# Mutating a nanobody against the archaeal UPF0235 protein GKB99_04750

The starting design is a nanobody (VHH) that sits on the archaeal UPF0235 protein GKB99_04750 mainly through its CDR3 loop. All structures and binding outcomes here are computed, not measured.

Target sequence: MKVINVRVVTNAKKNDISEEMGQIKVHLKAQAVGGKANKALIELLAKFFNVKKSDVKIIRGERSREKTIEVDIGDDYTANAEKARTYRPDSKL

Starting binder: QVQLQESGGGLVQAGGSLRLSCTVSGRTSSRGALGWFRQAAGKGREFVAAMRLRNGNTYHTDSVKGRFTISKDSAKNTMYLQMNSLKPEDTAVYYCAHSPVRGRPGLLALYDNWGQGTQVTVSS

Numbering is sequential along each chain and follows no antibody scheme. Binder P100, V101, L107, A109 and L110 cover a nonpolar target surface that includes I24, F48, F49 and I73. The CDR3 backbone hydrogen-bonds to target K2 and E19, and binder D112 forms a salt bridge with K2. Outside this loop, binder F47, N57 and Y59 meet the target's C-terminal tail.

## 1. S29->Y/D112->W

The S29->Y/D112->W mutant is predicted to bind less tightly than its parent, the starting design. Binder S29, in CDR1, has no consistent partner, whereas D112 pairs with target K2. The mutant cannot be placed reliably. Loss of the salt bridge is a plausible cause, although the two mutations are not separated.

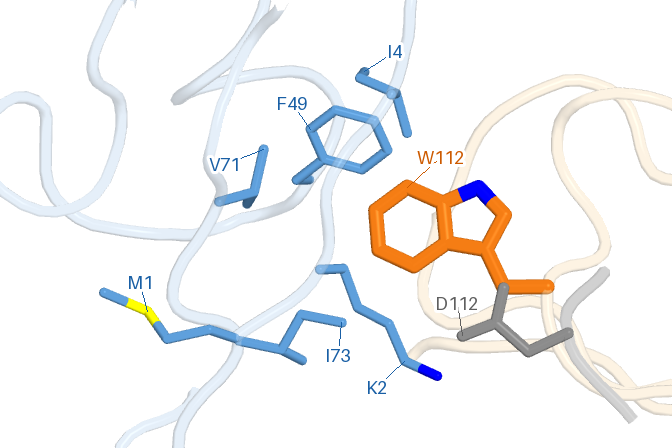
D112->W is shown with the old side chain gray, the new one orange and target residues, including K2 and F49, blue. The close-ups each come from a single predicted structure, whose polar contacts are dashed; the text follows the consensus of the predictions, so the two can differ.

## 2. R104->D

Introduced into this binder, R104->D is a setback for predicted binding. Binder R104 hydrogen-bonds to the backbone of target I17 and rests against F48 and L93. Aspartate is shorter and cannot donate that bond, which may matter in this parent, but the mutant's pose is too uncertain to tell.

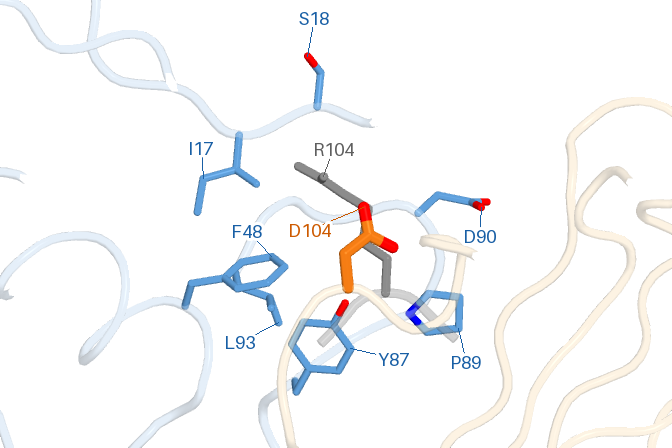
R104->D is shown with target I17, F48 and L93.

## 3. L107->F

With L107->F, recognition of the target is expected to improve greatly. Binder L107 lies against target E19 and F48, and phenylalanine reaches I17 and S18 as well. The binder also resettles: its G103 gains a backbone-to-backbone hydrogen bond with target F48, while its R102 and L110 gain packing against target F49 and F48, respectively. The larger, flat ring probably fills this site more completely. This mutant becomes the parent.

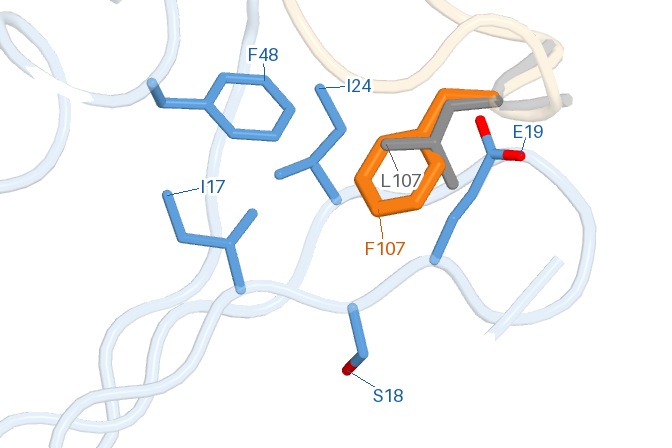
L107->F is shown with target I17, S18, E19 and F48.

## 4. N57->Y

The modelled N57->Y complex is about as tight as the parent's. Binder N57, in CDR2, initially hydrogen-bonds to target R88 but has no lasting contact in the current parent. Tyrosine finds none either, and the mutation is not kept.

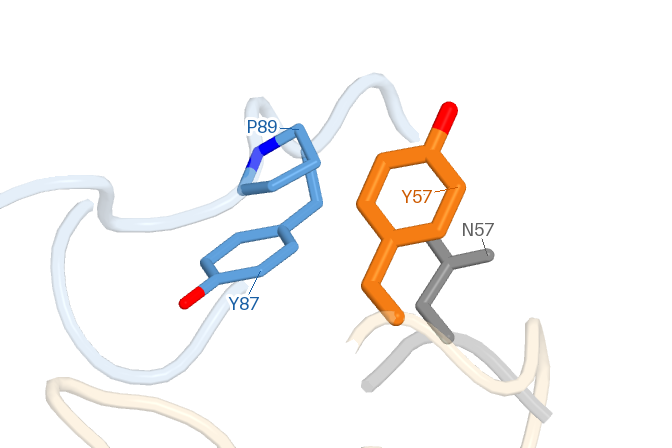
N57->Y is shown with target Y87 and P89.

## 5. S29->R/G106->V

The pair S29->R/G106->V is a predicted setback for binding. Binder S29 only grazes target D76. In an altered pose, R29 hydrogen-bonds to the target backbone at I73, G74 and D76, while binder position 106 still just brushes target E19. The added bonds do not explain the loss; valine may restrict a CDR3 conformation that glycine allows.

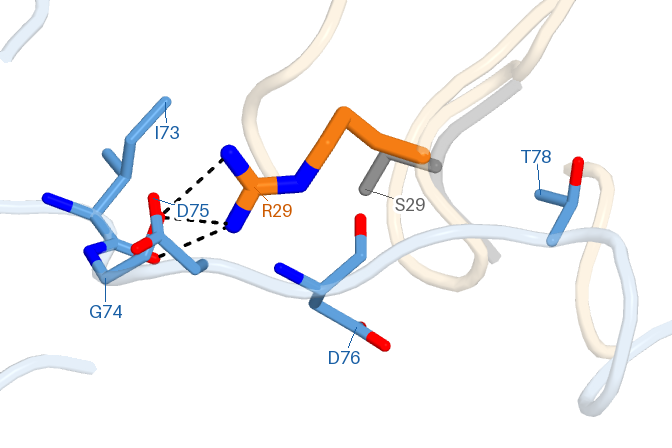
S29->R is shown with target I73, G74 and D76, the old binder overlaid on the new pose.

## 6. R102->Y/R104->D

Should R102->Y/R104->D be made, recognition is predicted to improve. Binder Y102 lies against target F49 and N50, as arginine does. Binder D104 keeps contact with target F48 but loses the bond to I17, and the pose adjusts. These contacts do not explain the gain. R104->D alone is unfavorable in the starting design, so its effect may depend on the binder's Y102 or F107, or simply be outweighed. Both mutations pass into the new parent.

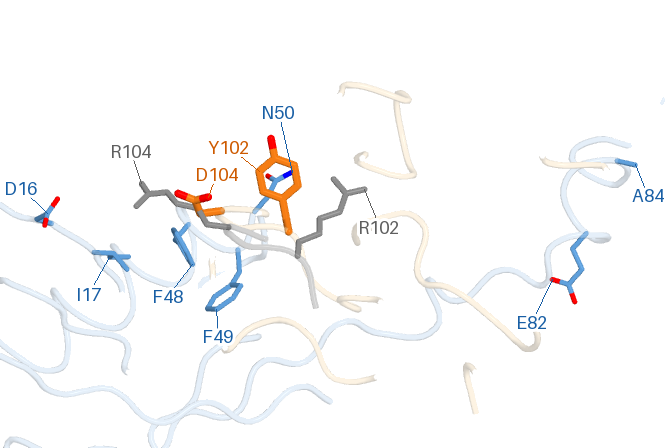
R102->Y/R104->D is shown with target I17, F48, F49 and N50.

## 7. T28->E/L110->Q

The T28->E/L110->Q mutant is predicted to bind far less tightly than the parent. Binder T28 has no regular contact, while L110 sits against target F48 and F49. No dependable pose emerges for the mutant. A polar amide probably suits those aromatic rings poorly, though the new CDR1 charge could contribute.

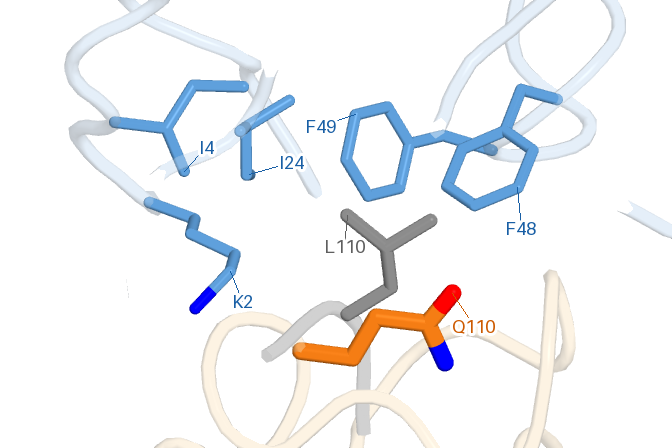
L110->Q is shown with target I24, F48 and F49.

## 8. L108->I

L108->I is a neutral change for computed binding. Both residues hydrogen-bond to target E19 through the binder backbone, which may explain the tolerance. Isoleucine adds packing against E19 without evident benefit, so leucine stays.

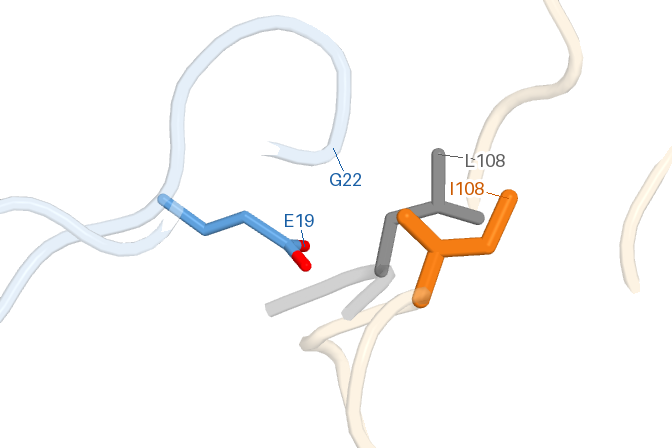
L108->I is shown with target E19 and G22.

## 9. A109->S

With A109->S, recognition is expected to continue essentially unaltered. Serine preserves alanine's backbone bonds to target K2 and E19, and trades packing against I24 for another hydrogen bond to E19. The exchange appears to balance, and the parent is retained.

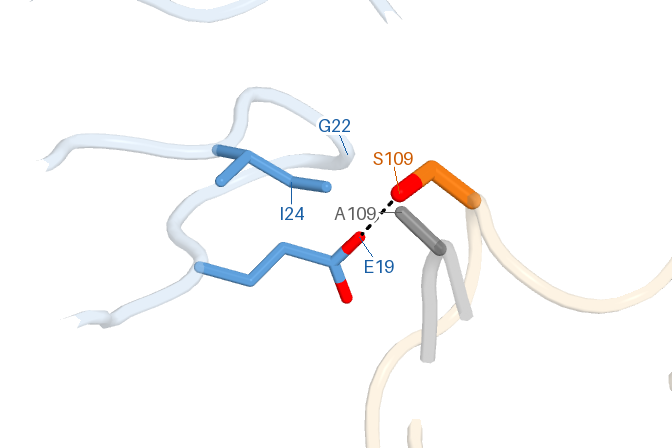
A109->S is shown with target E19, G22 and I24.

## 10. G103->W/D112->G

The modelled G103->W/D112->G complex is far weaker than the parent's. Binder G103 bonds backbone to backbone with target F48, and binder D112 pairs with target K2. The mutant has no trustworthy pose. Tryptophan may obstruct the close backbone approach, and glycine cannot form the salt bridge, so either or both could be responsible.

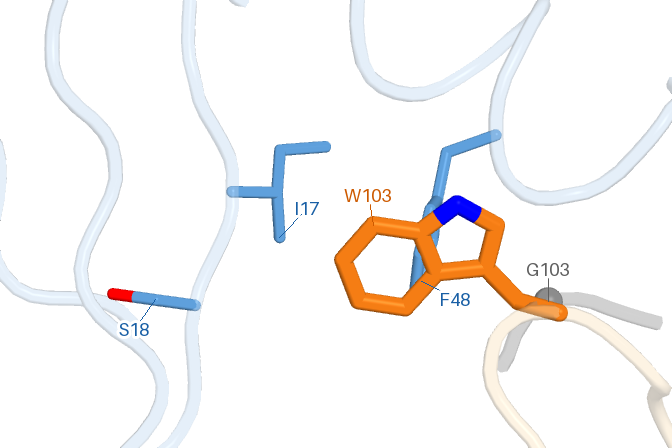
G103->W is overlaid on the parent's pose, with target I17, S18 and F48.

## 11. F107->L/A109->W

Introduced together, F107->L/A109->W are a large setback for predicted binding. In the parent, F107 spans target I17, S18, E19, I24 and F48, and binder A109 tucks against target I24. The mutant's placement is unresolved. It undoes an earlier gain, and tryptophan is probably too bulky where the backbone bonds to target K2 and E19.

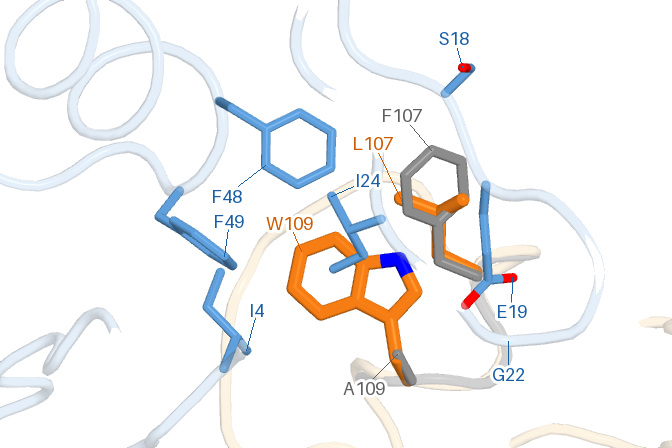
F107->L/A109->W is overlaid on the parent's pose, with target E19, I24 and F48.

## 12. F107->Y

Should F107->Y be made, recognition is predicted to deteriorate. Tyrosine keeps all of phenylalanine's packing partners and adds a hydrogen bond to the backbone of target I17 as the binder moves. That bond may not repay the cost of removing water from a hydroxyl in a largely nonpolar site.

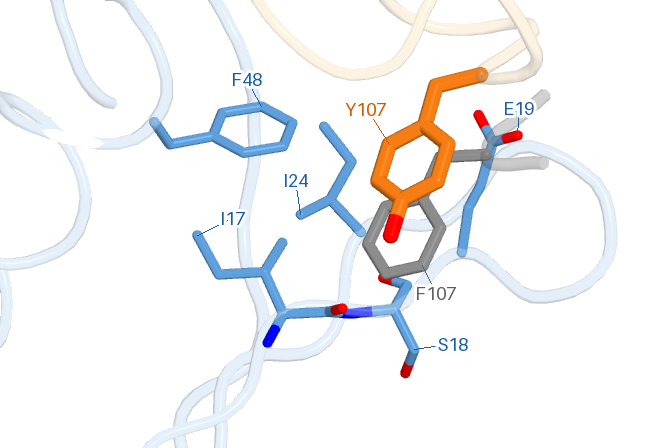
F107->Y is shown with target I17, I24 and F48.

## 13. R27->K

The R27->K mutant is predicted to bind about as tightly as the parent. Binder R27, in CDR1, has no persistent contact, whereas lysine meets target Y77 in a changed pose. This peripheral contact seems to add little, and arginine stays.

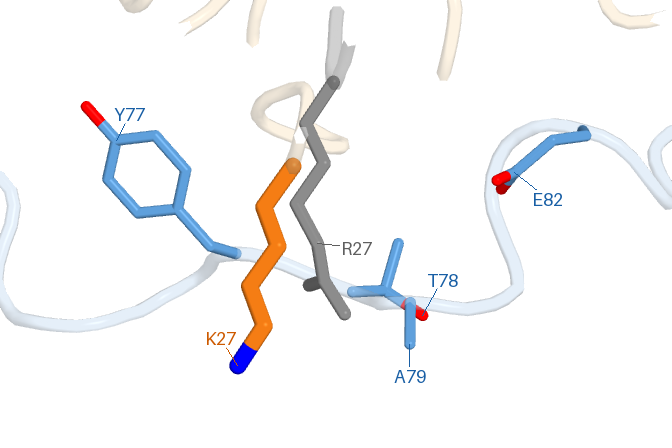
R27->K is shown with target Y77 and E82.

## 14. S29->F/R31->H

S29->F/R31->H sets back computed binding. Binder position 29 engages the target with neither side chain. Binder R31 skims target N50, V51 and I73, while H31, in a displaced pose, skims D76. Such light contacts leave the loss unexplained.

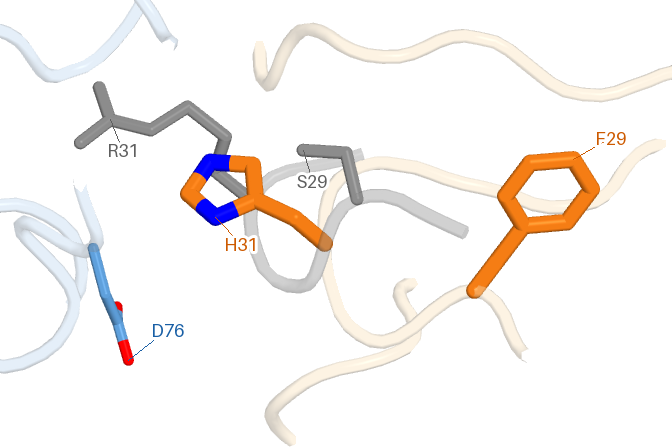
S29->F/R31->H is shown with target D76, the old binder overlaid on the new pose.

## 15. R27->M/D104->E

With R27->M/D104->E, recognition is expected to deteriorate sharply. Binder position 27 lacks a stable partner before and after, and E104 rests against target F48 just as D104 does. The binder moves, but these contacts do not account for so large a decline.

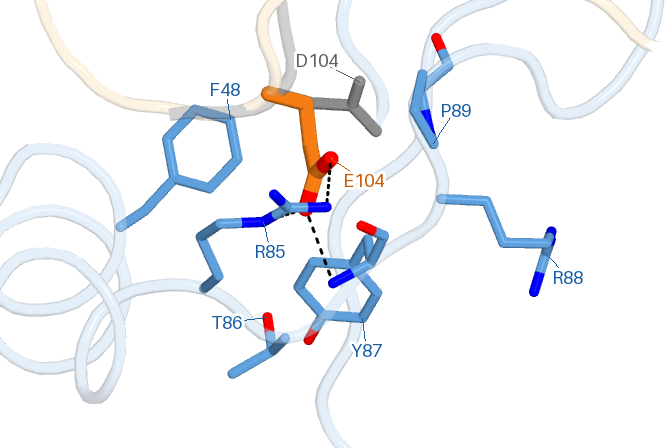
D104->E is shown with target F48, R85 and R88, the old binder overlaid on the new pose.

## 16. A109->T/L110->M

The modelled A109->T/L110->M complex is about as tight as the parent's. Binder T109 keeps the backbone bonds and the contact with target I24, adding a hydrogen bond to E19 and packing against G22. Binder M110 covers target F48 and F49 as leucine does, while binder F107 loses touch with target I24. Modest size at 109 and nonpolar character at 110 appear sufficient. The parent is unchanged.

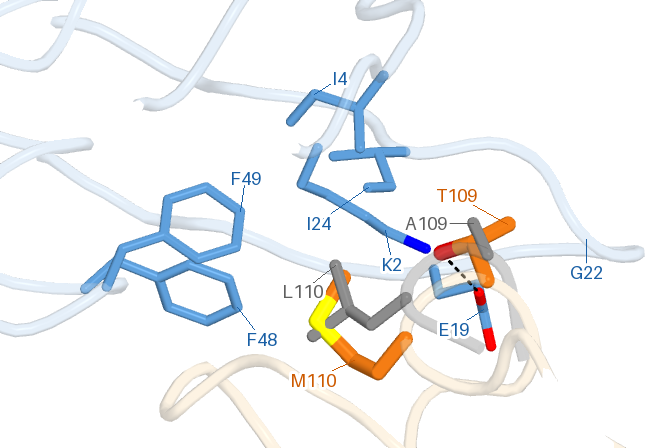
A109->T/L110->M is shown with target E19, I24, F48 and F49.

## 17. R31->K/P100->I

Introduced into the parent, R31->K/P100->I is a predicted setback. Binder K31 replaces arginine's glancing contacts with a hydrogen bond to the backbone of target I73. Binder I100 keeps proline's contact with target I73 and adds K2. However, the pose changes and binder A109 loses its backbone bond to target K2, which may outweigh these additions.

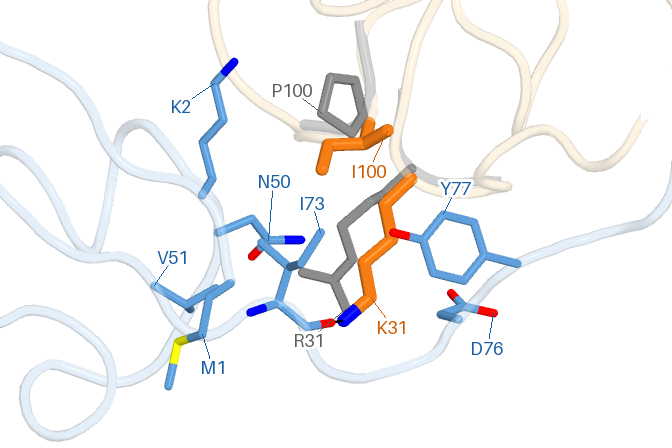
R31->K/P100->I is shown with target K2, N50 and I73.

## The final design and what the target favors

The best design is mutant 6, which carries R102->Y/R104->D/L107->F. It is predicted to bind far better than the starting design, through a confidently modelled interface.

Final binder: QVQLQESGGGLVQAGGSLRLSCTVSGRTSSRGALGWFRQAAGKGREFVAAMRLRNGNTYHTDSVKGRFTISKDSAKNTMYLQMNSLKPEDTAVYYCAHSPVYGDPGFLALYDNWGQGTQVTVSS

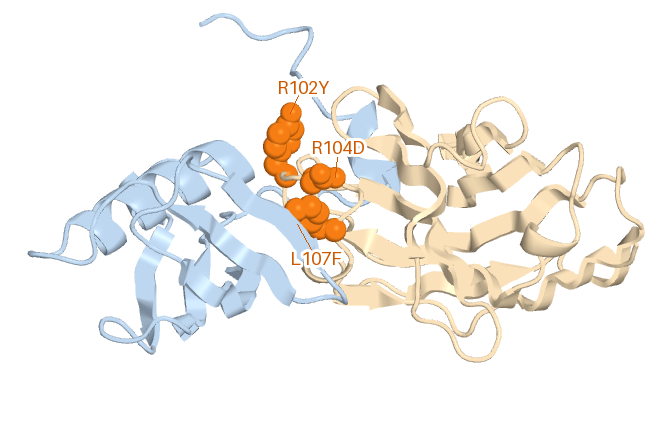
The final complex shows the target in pale blue and the binder in pale orange, with the side chains changed by R102->Y/R104->D/L107->F as orange spheres.

The predictions favor a CDR3 that covers target I24, F48, F49 and I73 while forming backbone hydrogen bonds to K2, E19 and F48. On the binder, the clearest preference is phenylalanine at 107, over both leucine and tyrosine. Position 109 accepts small side chains, 108 takes leucine or isoleucine, and 110 takes nonpolar leucine or methionine. Paired mutations suggest keeping P100, G103, Y102 with D104, and the acidic D112 opposite target K2. Binder V101 also lines the interface but is untested.

The predictions disfavor a ring hydroxyl at binder position 107 and, less certainly, a polar residue at 110 or bulk at 103 and 109. No mutant with added CDR1 contacts improves predicted binding, and extra side-chain hydrogen bonds appear less useful than close nonpolar packing around target F48.